# Designing a minibinder against a DUF3499 family protein

The target is a DUF3499 family protein from Actinomycetes.

Target sequence: MERLCTKGRCKQPAEYSLTYDYEDKLAVLGPLSPQPESLAHDLCRKHAVGFVSPQGWQQLRHIDLTND

Starting binder sequence: SSAEIDALMKKYGVPPKYKDKVLQVLGIIMLFANPDGDYSPDEAKENVRNVLASVSPKDAKGIIKVAKDYAKEIGGMDDAIKVLDDLL

The two are predicted to dock like this:
């Protein structure tokens, strides 16, 4: 089953997973998880590269974003 | 776990079993608030409604109020707060 980007109505293939740690105020962007998770947000490369953490939060990226 | 979210759930009478739904709603509005313009208010509302489709109207309103108060604490979330207000 193909997993798709969940940003609005984007239907590009998902390549990355975004999760939030609400206790530590941390947004984590990493490789697509092996299985869908209800608390993870699957994103295509465009939306993963463009993601900006909320005000006052830290961001951690476990992905290679050098390929433009 | 987040003690702040637990306190807000208690404040609005949201049963603990809905914590994952609170977190799903929060994740939607935080992604919507991201400034790339590729997520409309109508799309964010639809996604929140889908998360809450199995929840009674009373508990759904409580979940939305928890998310709204948390978003107020983050700051810079005015558009996301309006999405939640439109659902109340």
């Amino acid at each position: 089953m193909e997993r798709l980007c969940t940003k609005g109505r984007c239907k590009q293939p998902a390549e990355y997973s975004l999760t939030y740690d609400y206790e530590d105020k941390l947004a984590v962007l990493g490789p697509l998880s092996p299985q869908p998770e209800s608390l993870a947000h699957d994103l295509c490369r465009k939306h993963a590269v463009g993601f900006v953490s909320p005000q006052g939060w830290q961001q951690l990226r476990h992905i290679d974003l050098t390929n433009d | 776990s987040s003690a702040e979210i637990d306190a807000l759930m208690k404040k609005y009478g949201v049963p603990p079993k809905y914590k994952d739904k609170v977190l799903q709603v929060l994740g939607i509005i935080m992604l919507f608030a991201n400034p790339d313009g590729d997520y409309s208010p109508d799309e964010a509302k639809e996604n929140v409604r889908n998360v809450l489709a199995s929840v009674s109207p009373k508990d759904a309103k409580g979940i939305i109020k928890v998310a709204k108060d948390y978003a107020k604490e983050i700051g810079g979330m005015d558009d996301a707060i309006k999405v939640l207000d439109d659902l109340l």

All structures and outcomes here are a structural model's predictions, plausible but not checked by measurement.

## 1. Y to A at position 39

Binder Y39 rests against target K7 and G8. What happens when alanine replaces it?

Result: Predicted binding is about the same, and the starting design remains the running best. A39 only grazes target K7, while binder N34 and D36 gain contacts with that lysine, perhaps compensating.

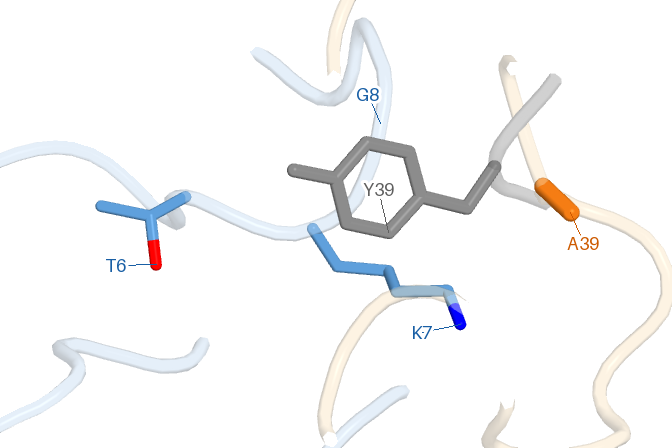
Y to A at position 39, with the old side chain gray, the new one orange, and target T6, K7 and G8 blue. The close-ups each come from a single predicted structure, whose polar contacts are dashed; the text follows the consensus of the predictions, so the two can differ.

## 2. I to S at position 28

I28, in the binder's second helix, just brushes target H41. Does a small polar residue make a difference?

Result: The calculation has no real preference, so I28 stays. Serine's contact with H41 is equally faint, suggesting that neither side chain contributes much.

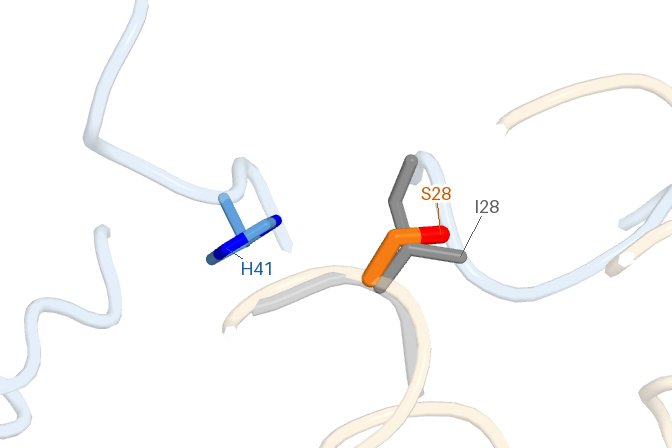
I to S at position 28, beside target H41.

## 3. N to Q at position 34, G to P at position 75

Binder N34 lies against target F51 and V52 and hydrogen-bonds to the V52 backbone. Binder G75 scarcely reaches target Q55. How do these two loop changes fare?

Result: The pair is favored by the calculation and gives a new running best. Q34 keeps asparagine's contacts, and P75 settles against target Q55. Glutamine's reach or proline's rigidity could help, but this step cannot separate them.

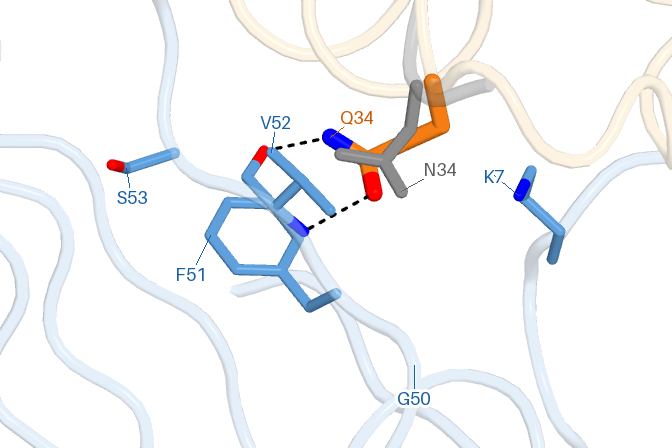
N to Q at position 34, near target K7, F51 and V52.

## 4. F to Q at position 32

F32, in the binder's second helix, has no lasting contact with the target. What does a polar amide do here?

Result: Predicted binding hardly moves, and the change is set aside. In this design, glutamine finds no steady partner either.

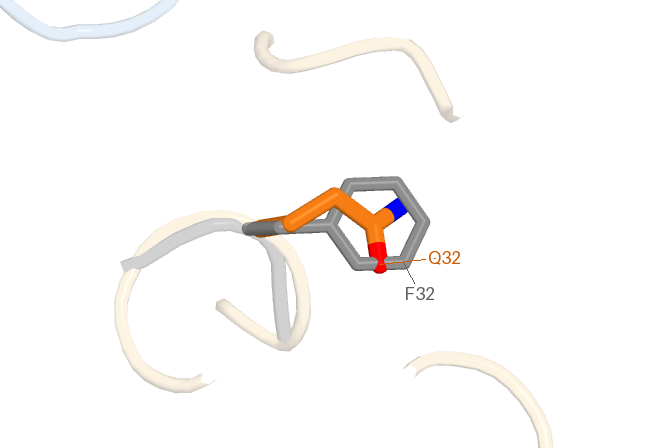
F to Q at position 32, with no target residue near enough to draw.

## 5. E to D at position 43

E43, in the binder's third helix, touches target G8 and R9, forming a salt bridge with R9 and a hydrogen bond to its backbone. Does shortening the acid matter?

Result: The model rates the two about equally, so E43 stays. Aspartate loses G8 and the backbone bond but keeps the salt bridge, so the lost contacts appear dispensable.

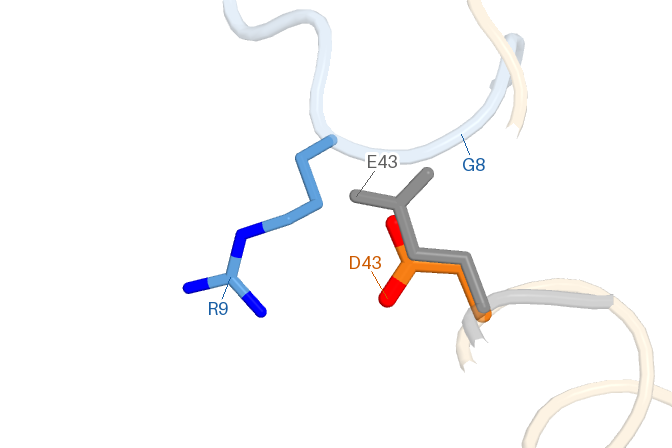
E to D at position 43, beside target G8 and R9.

## 6. P to N at position 75

Binder P75 leans on target Q55. What follows from trading its ring for an amide?

Result: Expected binding is essentially unchanged, and P75 is retained. Asparagine touches Q55 and adds a hydrogen bond, which may merely replace bonds to water.

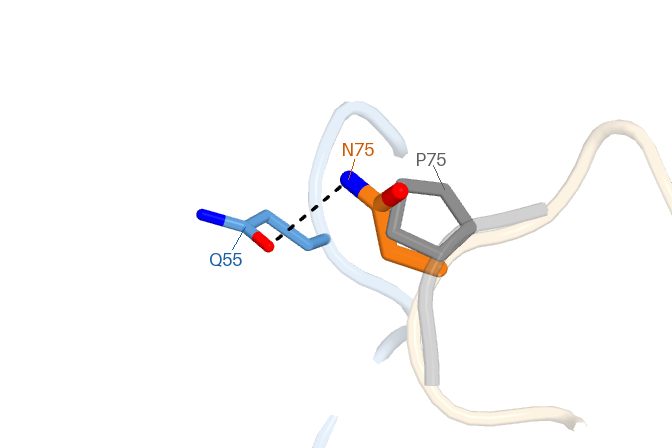
P to N at position 75, beside target Q55.

## 7. S to E at position 40, E to T at position 43

Binder loop residue S40 has no steady target partner, while E43 touches target G8 and pairs with R9. What if position 40 gains a charge and position 43 loses one?

Result: This is a better predicted binder, and both changes enter the running best. T43 sits against target G8 and R9 and hydrogen-bonds to R9, while E40 makes no lasting contact. The salt bridge seems unnecessary, but the contacts do not explain the gain.

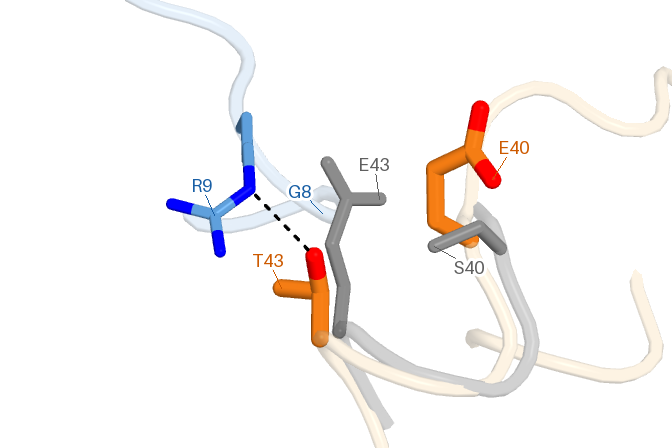
S to E at position 40 and E to T at position 43, with target G8 and R9.

## 8. L to F at position 31

L31, in the binder's second helix, nestles among target K7, H41 and L43. How does an aromatic ring fare there?

Result: The change is predicted to weaken binding and is dropped. F31 keeps those neighbors and also reaches target T6 and L18, but binder D38 no longer rests on target H47. The extra bulk may shift the adjoining loop.

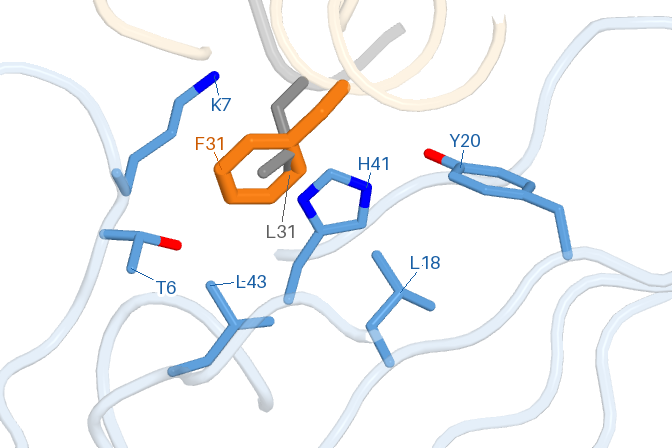
L to F at position 31, among target T6, K7, L18, H41 and L43.

## 9. L to M at position 23, Y to F at position 39

L23, in the binder's second helix, contacts target Y22 and L39, and binder Y39 meets target K7 and G8. What comes of making one more flexible and removing the other's hydroxyl?

Result: The pair is disfavored by the calculation, and neither is kept. M23 retains leucine's neighbors and adds a backbone hydrogen bond to Y22, whereas F39 loses steady target contact. That loss may matter, yet alanine is tolerated there in step 1, so the cause is uncertain.

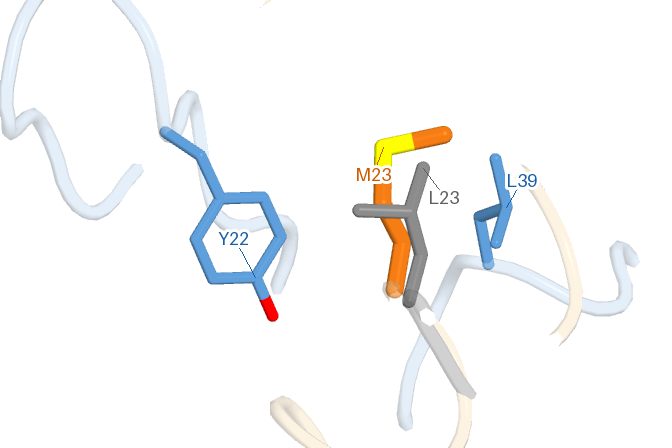
L to M at position 23, beside target Y22 and L39.

## 10. D to Y at position 20, L to M at position 23

Binder D20 only skims target L39, while L23, a helical turn away, touches target Y22 and L39. How does methionine do with this companion?

Result: Predicted binding stays level, and the running best stands. Binder Y20 lies against target L39, and M23 repeats its contacts from step 9. This points toward F39 as that step's liability, unless the new tyrosine masks a cost of methionine.

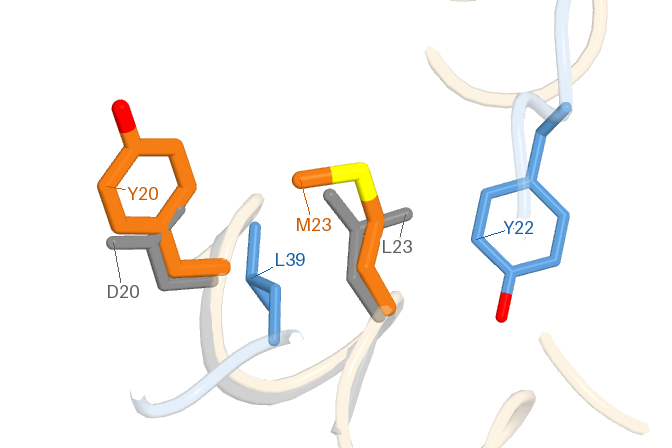
D to Y at position 20 and L to M at position 23, with target Y22 and L39.

## 11. S to Y at position 1, M to A at position 30

Binder S1 makes glancing contact with target E23. M30, in the second helix, reaches target Y20, P54 and W57. What if the first grows and the second shrinks?

Result: This is a far poorer predicted binder, and it is discarded. Y1 rests on target E23, but A30 retains only target Y20, and binder A3 loses its backbone bond to E23. Emptying a hydrophobic patch is the likeliest cause, though neither change is tested alone.

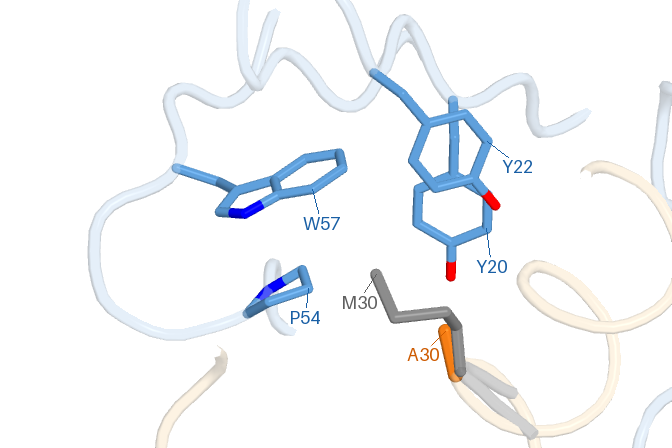
M to A at position 30, with target Y20, Y22, P54 and W57.

## 12. Q to N at position 34, T to E at position 43

Binder Q34 contacts target F51 and V52, and binder T43 contacts target G8 and R9. What does restoring both starting residues do?

Result: The design is less likely to bind, by the model, so Q34 and T43 stay. N34 keeps the same partners and E43 regains its salt bridge, leaving no obvious explanation. At least one of Q34 and T43 evidently helps in this setting.

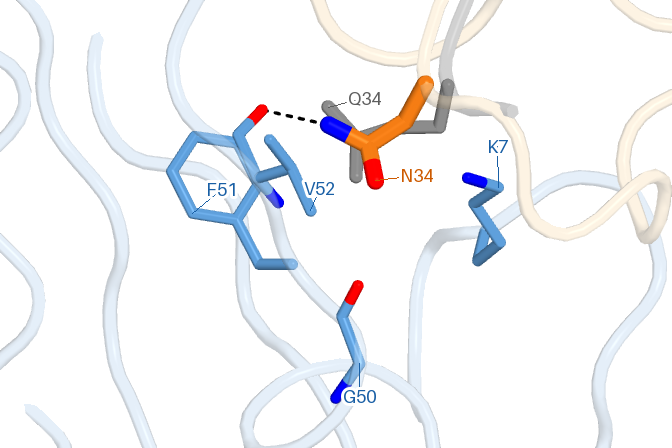
Q to N at position 34, near target K7, F51 and V52.

## 13. S to G at position 2

S2, near the binder's N terminus, touches target Y22 and E23. Does removing its side chain matter?

Result: The prediction is much the same, and S2 remains. Glycine keeps only a faint contact with E23, and binder A3 loses its backbone bond there, suggesting that these terminal contacts count for little.

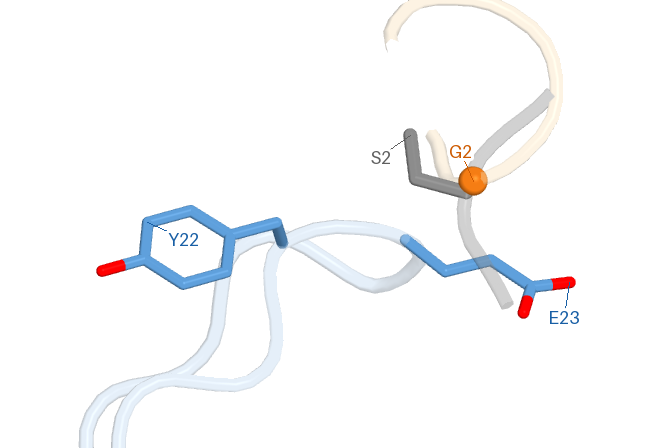
S to G at position 2, beside target Y22 and E23.

## 14. D to Y at position 20, Q to L at position 34

Binder D20 hardly meets target L39, while Q34 touches target F51 and V52 and bonds to the V52 backbone. How do two more hydrophobic residues fare?

Result: The calculation disfavors the pair, leaving the running best as it is. Binder Y20 again meets target L39. L34 moves to target P54 and loses the hydrogen bond, and the salt bridges from binder D36 and D38 to target K7 and K46 disappear. Since tyrosine is tolerated in step 10, leucine's lack of an amide is the likelier cause.

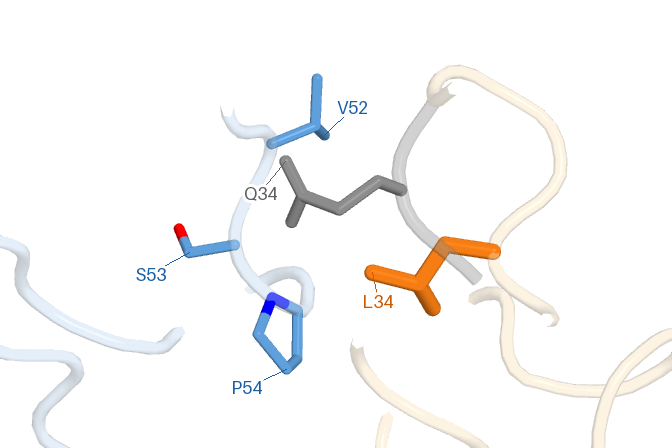
Q to L at position 34, with the old binder overlaid on the new pose, near target V52, S53 and P54.

## 15. F to Q at position 32

Binder F32 still has no steady target contact. What does the change from step 4 do now that the binder carries E40 and T43?

Result: It is predicted to strengthen binding and joins the running best. Q32 lies against target K7 and hydrogen-bonds to the backbone of T6 and G8, although binder Q34 loses its packing with target F51 and V52. An amide suits exposed backbone, and the changes at positions 40 and 43 may be what lets it reach this loop.

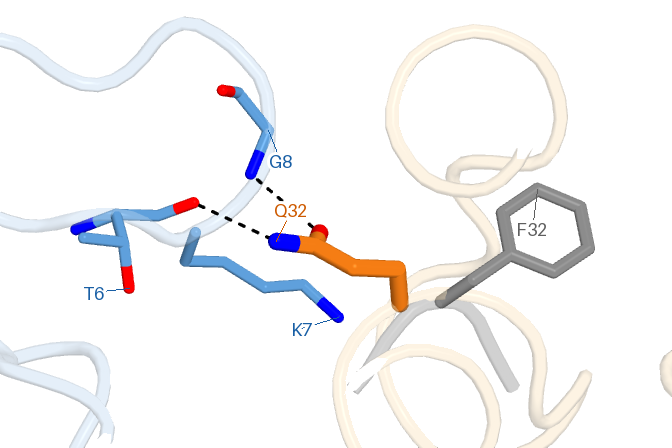
F to Q at position 32, beside target T6, K7 and G8.

## 16. G to H at position 27

G27, in the binder's second helix, hydrogen-bonds through its backbone to target Y22. What happens when it acquires a side chain?

Result: The design is far less likely to bind, by the model, and G27 stays. H27 touches target Y20, Y22, L39 and H41 and adds hydrogen bonds, but binder L23 and G37 lose their backbone bonds to target Y22 and K7. Glycine probably allows a close approach that histidine obstructs.

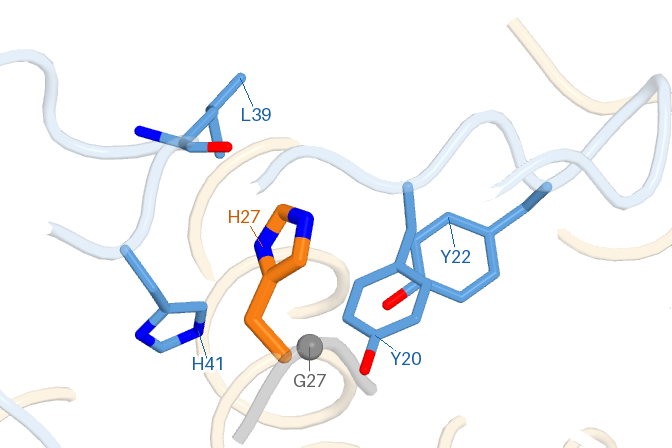
G to H at position 27, among target Y20, Y22, L39 and H41.

## What the target wants from a binder

The best design overall comes from step 15. It carries Q32, Q34, E40, T43 and P75, and is a far better predicted binder than the start, with a confidently modelled interface.

Final sequence: SSAEIDALMKKYGVPPKYKDKVLQVLGIIMLQAQPDGDYEPDTAKENVRNVLASVSPKDAKGIIKVAKDYAKEIPGMDDAIKVLDDLL

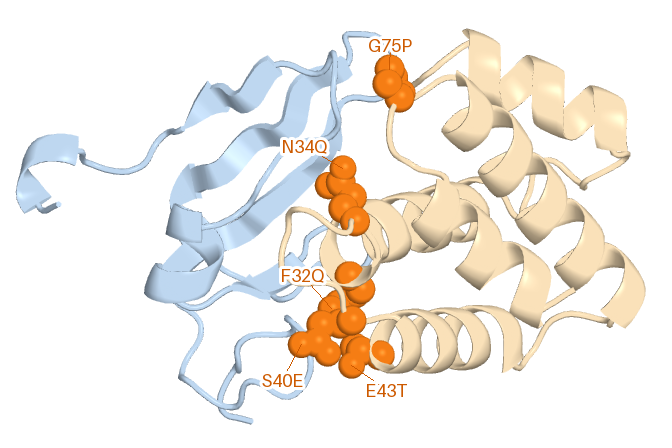
The final complex, with the target pale blue, the binder pale orange and side chains that differ from the start as orange spheres.

The predictions favor an interface built on the binder's second helix. It appears to need glycine at position 27 for a close fit, a long hydrophobic side chain at 30 against target Y20, Y22, P54 and W57, and leucine over phenylalanine at 31. Binder I5, L23, L26 and Y70 also surround target Y22, although of these only L23 is varied.

Beside this core, the model favors amides that bond to target backbone: Q32 to T6 and G8, and Q34 to V52. The benefit of Q32 appears only with E40 and T43 present, so a neutral change can deserve another try once its neighbors differ. Binder positions 2 and 28 tolerate smaller residues, and position 75 accepts proline or asparagine.

The predictions argue against added bulk at positions 27 and 31, even when it brings more contacts. Less certainly, because each comes with a second change, they also discourage alanine at 30, leucine at 34 and phenylalanine at 39.